A minibinder against a basic surface of DTX3L

The surface at issue was a helix rich in lysine and arginine, together with the loops around it, on the E3 ubiquitin-protein ligase DTX3L from Perciformes. The sequence used may represent just one domain of that protein, and the binder was a helical miniprotein of 66 residues. Structures and binding changes alike were computed, not measured, and reflect a prediction model's view of each variant's interface.

Target sequence: MDDYQHPLFFEAKRLTDKEKGKIRRYFQKKRDSGGGECSAVEPAEGDAYKISFVAKEDQERVLQKKFHNISLPSGDVRLTLNRAVAPQTPEAVAPQTPETPETPETPEQPSCSHSQVNIYIL

Starting binder: QNFLEEILDIGEDFLSKKEYRRFSYFMSYVYKQNPSRKALLYYAYEKLKYFKLTEKEKKLFFYYLQ

Predicted structure:
């Protein structure tokens, strides 16, 4: 029925159905979570769970809050939400070009770009 | 778990501590007088009007009780 197009993910111990419901209601409460209309809590890969918001703004406010503290029957939990982008561990691959190391190649601005590129290493 | 307890469990999720204390006191009184599901729903609906819930949150409250 509703378009739940804005997912967020969190890790947690195994949750009962009652606990999933309490978490959903927490994220439906704008005053506490920043959220709003959202899906049921669904299992995702590994120990992760997914909850999806209808409005992008609700997703963003929830994500902006670093910790969400929720009282569950099994004890209080503190959740951190992440976008479902696990795309980034791509040691994949792509990156690597089989460049021959000895092409002292791009020397062109190793230092300039070097300094530029490395400037925000902080 | 009786229906009063279900109402209070959902109330705890949506209400502040102060609101919940007032809500639970009132609903416990209603339960003692008339524990019927209809009465409990009616008086919960009337009492929630005094709290700071959005209209969507009120709708969700009762969605979870049905």
């Amino acid at each position: 029925m509703d378009d739940y197009q804005h997912p967020l993910f969190f890790e947690a111990k195994r949750l009962t159905d009652k606990e999933k419901g309490k978490i959903r209601r927490y994220f439906q409460k704008k005053r506490d979570s920043g959220g709003g209309e959202c899906s049921a809590v669904e299992p995702a890969e590994g120990d992760a769970y997914k909850i999806s918001f209808v409005a992008k703004e609700d997703q963003e406010r929830v994500l902006q809050k670093k910790f969400h503290n929720i009282s569950l029957p099994s004890g209080d939990v503190r959740l951190t939400l992440n976008r479902a982008v696990a795309p980034q561990t791509p040691e994949a691959v792509a990156p690597q070009t089989p460049e021959t190391p000895e092409t002292p190649e791009t020397p062109e601005q190793p230092s300039c770009s070097h300094s530029q590129v490395n400037i925000y290493i902080l | 778990q009786n229906f009063l307890e279900e109402i209070l469990d959902i109330g705890e999720d949506f209400l502040s501590k102060k609101e919940y204390r007032r809500f639970s006191y009132f609903m416990s009184y209603v339960y003692k007088q008339n524990p019927s599901r209809k009465a409990l729903l009616y008086y919960a609906y009337e009492k929630l009007k005094y709290f700071k819930l959005t209209e969507k949150e009120k709708k969700l409250f009762f969605y979870y009780l049905q």

Each mutant was made from the best design so far, the baseline, and compared with it. All edits were in the binder. The first baseline, the starting design, could not be placed reliably on the target.

The first mutant, L53P, put proline in place of a loop leucine that had no assignable contacts. Computed binding went down. Proline restricts the backbone, but with this mutant also unplaced, there was no interface to explain the result.

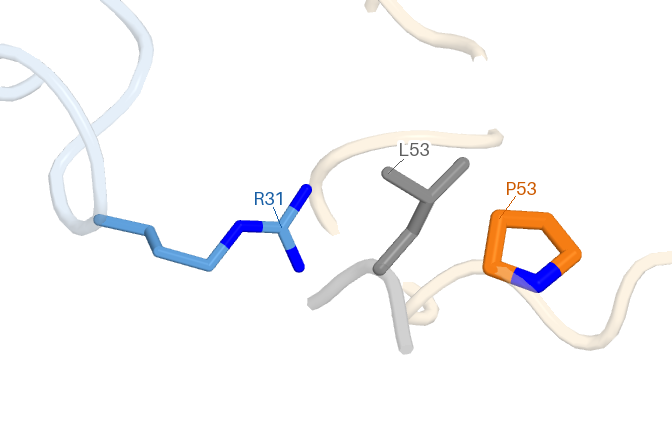
L53P near target Arg31, with the old side chain in gray, the new one in orange and the target in blue. In every panel, a dashed line is a polar contact in that particular model; the description keeps to bonds found in a majority of the models.

Y64N exchanged a tyrosine in helix 4, likewise without defined partners, for the smaller asparagine. It ranked lower. The binder still had no settled position, so the cause was unclear.

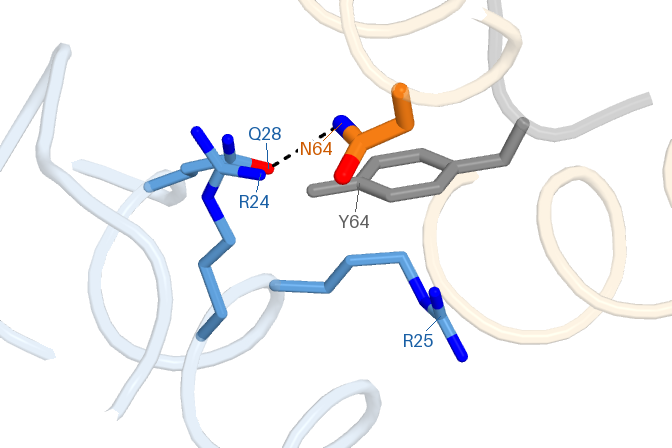
Y64N with target Arg24, Arg25 and Gln28.

Y63N made the same exchange one residue earlier, where the tyrosine's contacts were equally unknown. The calculation favored it, and it became the baseline. Asn63 made no consistent contact, yet the binder now had a defined pose, with helix 1 against target Arg25 and helix 4 against target Gln28 and Lys29. The benefit was probably indirect, perhaps because the bulky ring had hindered this arrangement.

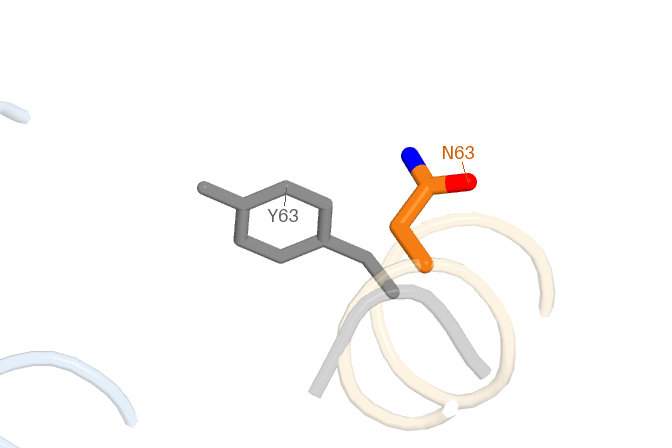
Y63N, with no target residue near enough to be drawn.

Next came I10V, Q33Y and E46K together. Ile10 in helix 1 rested against target Arg25, while Gln33 in helix 2 and Glu46 in helix 3 had no lasting target partners. The mutant scored below the baseline and lost its defined pose. Either the smaller side chain at the interface or changes within the binder's fold could have been responsible.

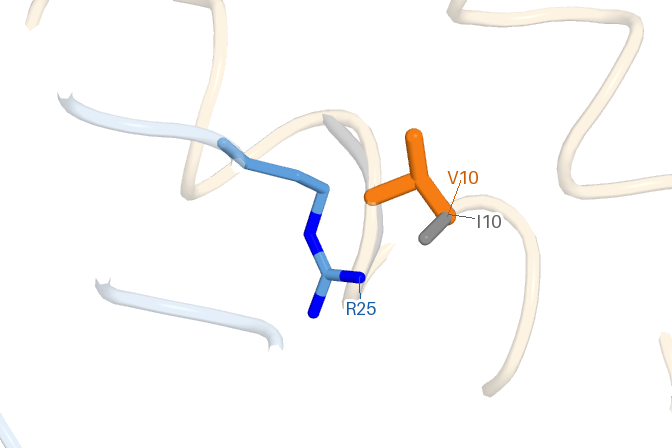
I10V beside target Arg25, with the mutant laid onto the earlier pose.

E12R, E19D and E57D altered three glutamates. Glu12 in helix 1 grazed target Lys22, Glu19 in helix 2 formed a salt bridge with target Arg31, and Glu57 in helix 4 lay against target Lys29 and hydrogen-bonded to the backbone of target Lys30. Computed binding fell sharply, and no reliable placement remained. Shortening two acids and reversing the charge of another plausibly suited this basic surface poorly, though the effects could not be separated.

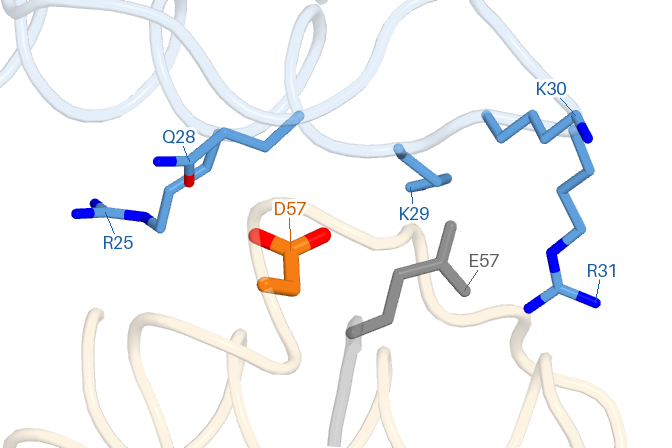
E57D overlaid on the earlier pose, among target residues including Lys29, Lys30 and Arg31.

Another mutant combined N2S, I10V and A44L. Of the old residues, only Ile10 had a steady partner, target Arg25; Asn2 sat in the opening loop and Ala44 in helix 3. The combination was strongly disfavored by the calculation, and its docking was uncertain. The larger leucine might have crowded the fold, but the contacts gave no explanation.

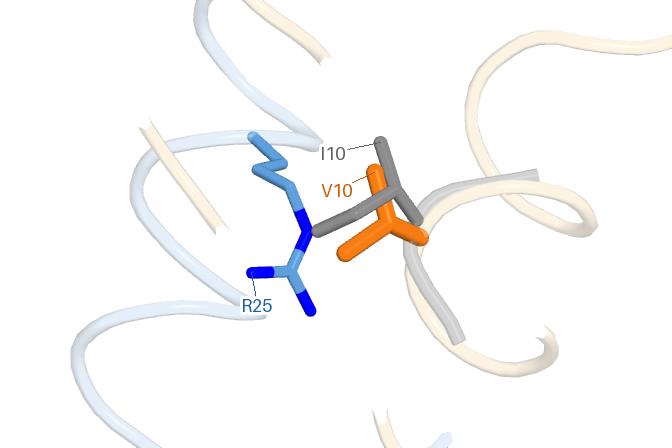
I10V and target Arg25.

F14V, E19W and K52E changed residues that all engaged target Arg31. Phe14 in helix 1 and the loop residue Lys52 hydrogen-bonded to it through their backbones, and Glu19 paired with its charge. Phe14 also leaned on target Arg25. This mutant ranked far lower and could not be positioned with confidence. Losing an aromatic surface and a salt bridge together was a likely contributor.

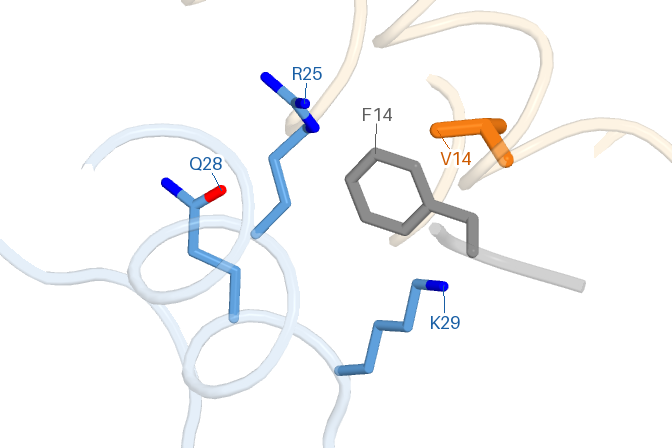
F14V with target Arg25, Gln28 and Lys29.

In the mutant carrying E12A, L15D and K52R, the old side chains were more peripheral. Glu12 brushed target Lys22, the loop residue Leu15 skimmed target Lys29 and Arg31, and Lys52 offered its backbone to that same arginine. The edits were predicted to diminish binding greatly, and the pose became indeterminate. Such light contacts hardly explained the loss, although a charge in place of leucine may have disturbed the binder's own packing.

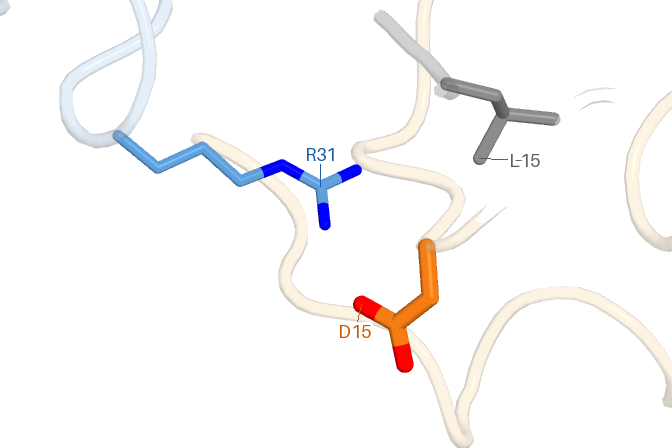
L15D near target Arg31, superimposed on the earlier pose.

L60Y replaced a helix 4 leucine that sat against target Gln28. Computed binding rose substantially, and the edit joined Y63N in the baseline. Tyr60 kept the old contact and also reached target Glu37, packing against it and hydrogen-bonding to both its backbone and its side chain. The backbone bond from binder Lys52 to target Arg31 was lost. Tyrosine probably suited this spot because its ring preserved the packing while its hydroxyl reached polar groups that leucine could not use.

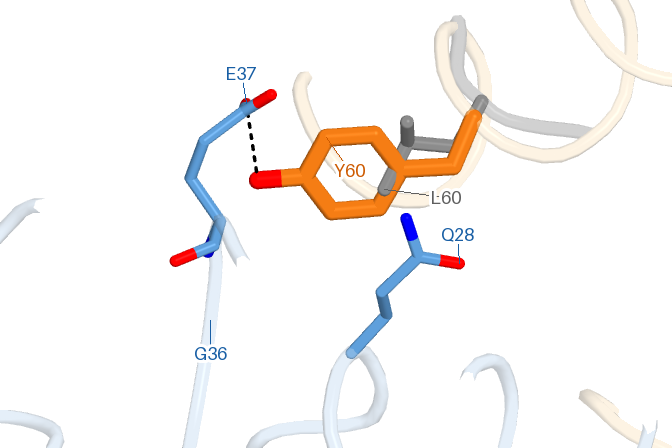
L60Y with target Gln28, Gly36 and Glu37.

F14K put lysine where the phenylalanine now lay against target Arg25 and Gln28, its backbone still bonded to target Arg31. The mutant scored far below the new baseline and had no dependable pose. A flat ring packs well against arginine, whereas a flexible, positive side chain would be expected to lose that fit and add repulsion.

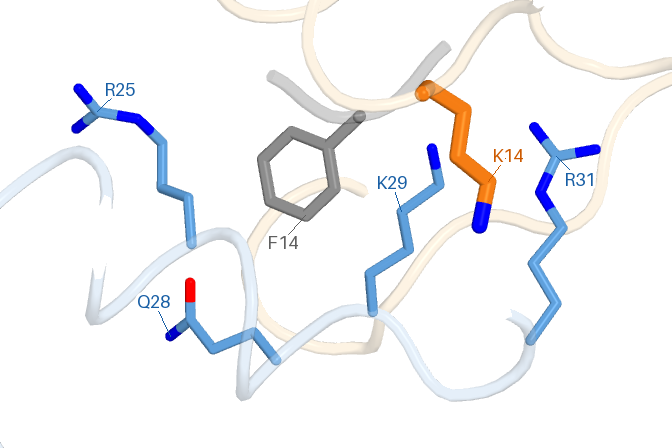
F14K laid onto the earlier pose, with target Arg25, Gln28, Lys29 and Arg31.

S16E, K52Y and E57Y followed. The loop residues Ser16 and Lys52 only just reached target Arg31, while Glu57 still met target Lys29 and the backbone of target Lys30. The calculation heavily disfavored the set, leaving the binder's position unresolved. Removing an acid beside the target's lysines may have mattered, but that edit was not tested alone.

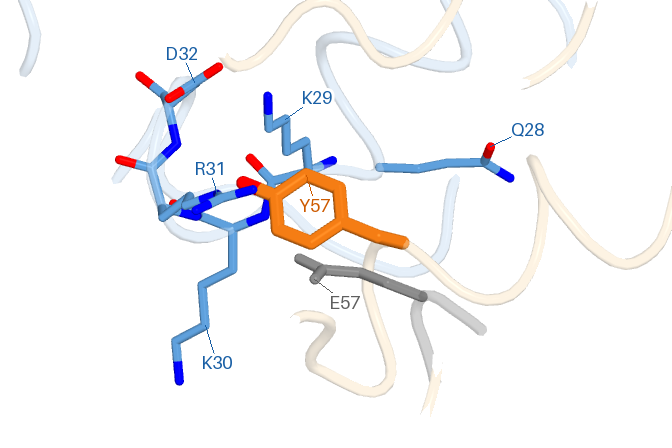
E57Y on the earlier pose, beside target residues Gln28 through Asp32.

Y64N was then tried on this baseline, in which Tyr64 lay across target Arg25 and Gln28 and hydrogen-bonded to the latter. Computed binding dropped steeply, and the docking was no longer well defined. With the rest of the sequence as it stood, the pose apparently relied on the tyrosine's contacts.

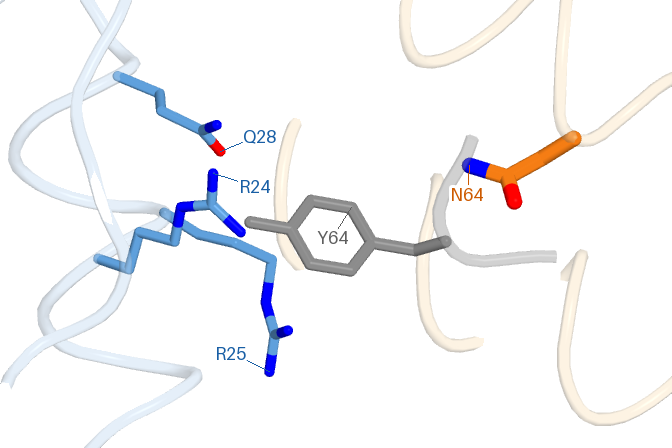
Y64N overlaid on the earlier pose, with target Arg24, Arg25 and Gln28.

Y64E substituted an acid for the same tyrosine next to target Arg25 and Gln28. It too ranked far lower, with no trustworthy placement. A complementary charge seemed insufficient to replace the packing and hydrogen bonding there.

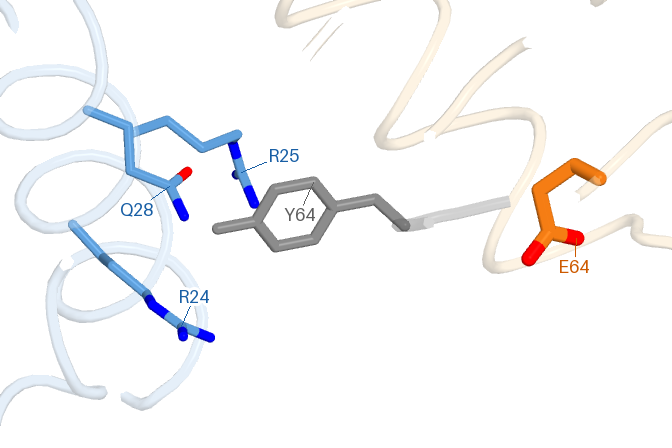
Y64E on the earlier pose, near target Arg24, Arg25 and Gln28.

L15F, E19D and Y60K came as a group. Leu15 lightly touched target Arg31, Glu19 formed a salt bridge with it, and Tyr60 spanned target Gln28 and Glu37. Predicted binding diminished markedly, and no clear pose emerged. Lysine could in principle have paired with target Glu37, but giving up the tyrosine probably cost more, and the other edits may have added to the loss.

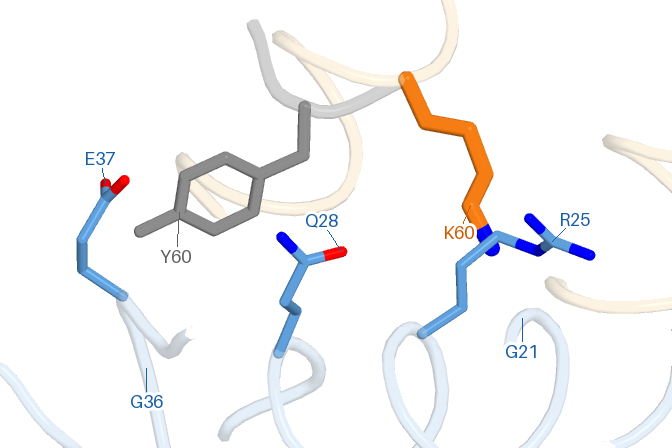
Y60K superimposed on the earlier pose, with target residues including Arg25, Gln28 and Glu37.

D13E, K52R and Y60M each preserved charge. Asp13 in helix 1 packed and formed salt bridges with target Lys22 and Arg25, Lys52 grazed target Arg31, and Tyr60 held target Gln28 and Glu37. The mutant scored far below the baseline and could not be docked reliably. Methionine lacks tyrosine's hydroxyl, and a longer acid might have misaligned the salt bridges, so either could have contributed.

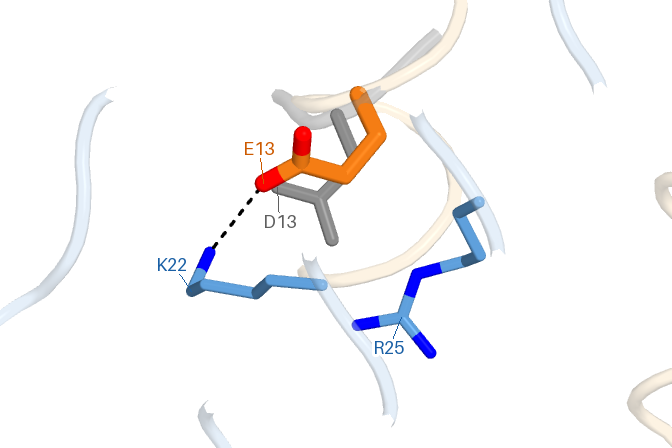
D13E with target Lys22 and Arg25.

E6D, I10V and Y64N made three side chains smaller. Glu6 in helix 1 had no regular target partner, Ile10 touched target Arg25, and Tyr64 engaged target Arg25 and Gln28. The combination was predicted to boost binding, and all three edits entered the baseline. The pose shifted, with Val10 and Asn64 both against target Arg25 and Asn64 hydrogen-bonded to target Gln28. Binder Lys59 gained a salt bridge to target Glu37. Meanwhile, binder Phe14 left target Gln28, and the bonds from binder Phe14 and Glu19 to target Arg31 disappeared. Since Y64N alone had been strongly disfavored on the same baseline, its companions presumably allowed a new seating in which the shorter asparagine could reach its partners.

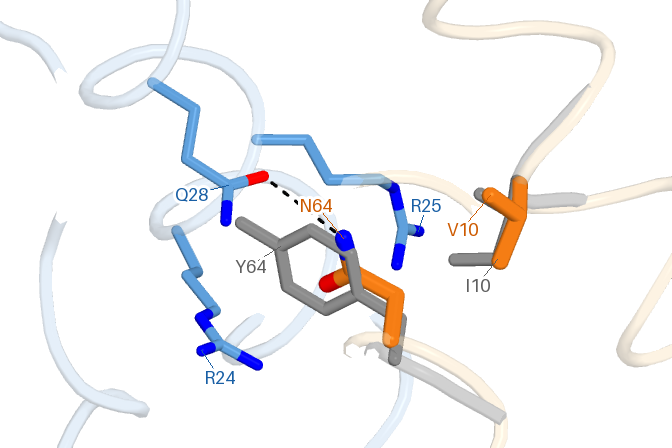
Y64N and I10V with target Arg24, Arg25 and Gln28, the old binder laid onto the new pose.

E12Q, N63E and Q66M changed the rim of the interface. Glu12 brushed target Lys22, Asn63 had glancing contact with target Arg24 and Ile119, and the terminal Gln66 rested on target Ile119. This mutant ranked higher, and its edits were kept. Gln12 still skimmed target Lys22, Met66 had no persistent contact, and Glu63 lay near the like charges of target Asp2 and Glu37, none of which explained the gain. Binder Asn64 did acquire a hydrogen bond to target Arg25, suggesting an indirect benefit.

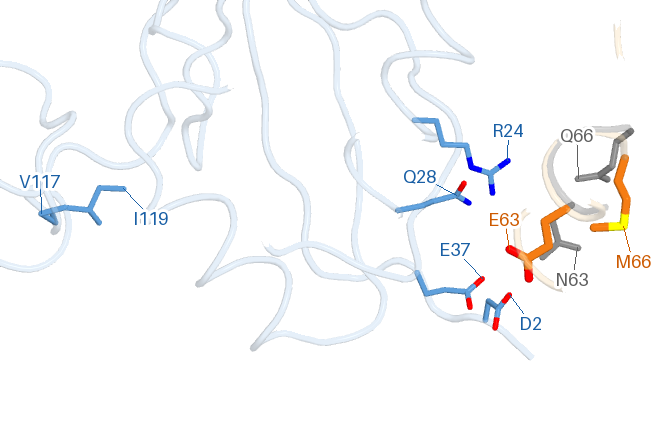
N63E and Q66M among target residues including Asp2, Arg24, Glu37 and Ile119.

That design was the best overall, ranking far above the start with a confidently predicted interface. It differed from the starting binder by E6D, I10V, E12Q, L60Y, Y63E, Y64N and Q66M.

Final binder: QNFLEDILDVGQDFLSKKEYRRFSYFMSYVYKQNPSRKALLYYAYEKLKYFKLTEKEKKYFFENLM

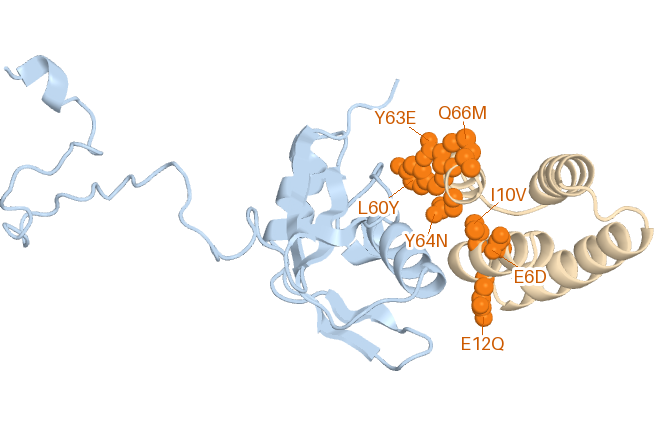
The whole final complex, with the target in pale blue, the binder in pale orange and the side chains that differ from the start as orange spheres.

The predictions favored a binder that surrounded target Arg25 using helices 1 and 4. Helix 1 supplied acids for the basic surface, with Asp9 pairing with target Lys18 and Asp13 with target Lys22 and Arg25. It also supplied nonpolar packing, with Val10 against target Arg25 and the Phe14 ring against target Arg25 and Lys29. On helix 4, the clearest single gain came from tyrosine at position 60, reaching from target Gln28 to the backbone of target Glu37. Beside it, binder Lys59 paired with that glutamate. Position 64 was best served by a neutral side chain able to touch target Arg25 and hydrogen-bond to target Gln28, either tyrosine in the earlier pose or asparagine in the shifted one.

The calculation disfavored lysine at binder position 14, glutamate at 64 and the original tyrosine at 63. It also disfavored every combination that replaced binder Asp13, Glu19, Glu57 or Tyr60, although those mutants did not isolate a cause. For all its positive charge, this surface was predicted to prefer well-placed acids supported by aromatic packing and hydrogen bonds, with the worth of an edit depending on the sequence around it.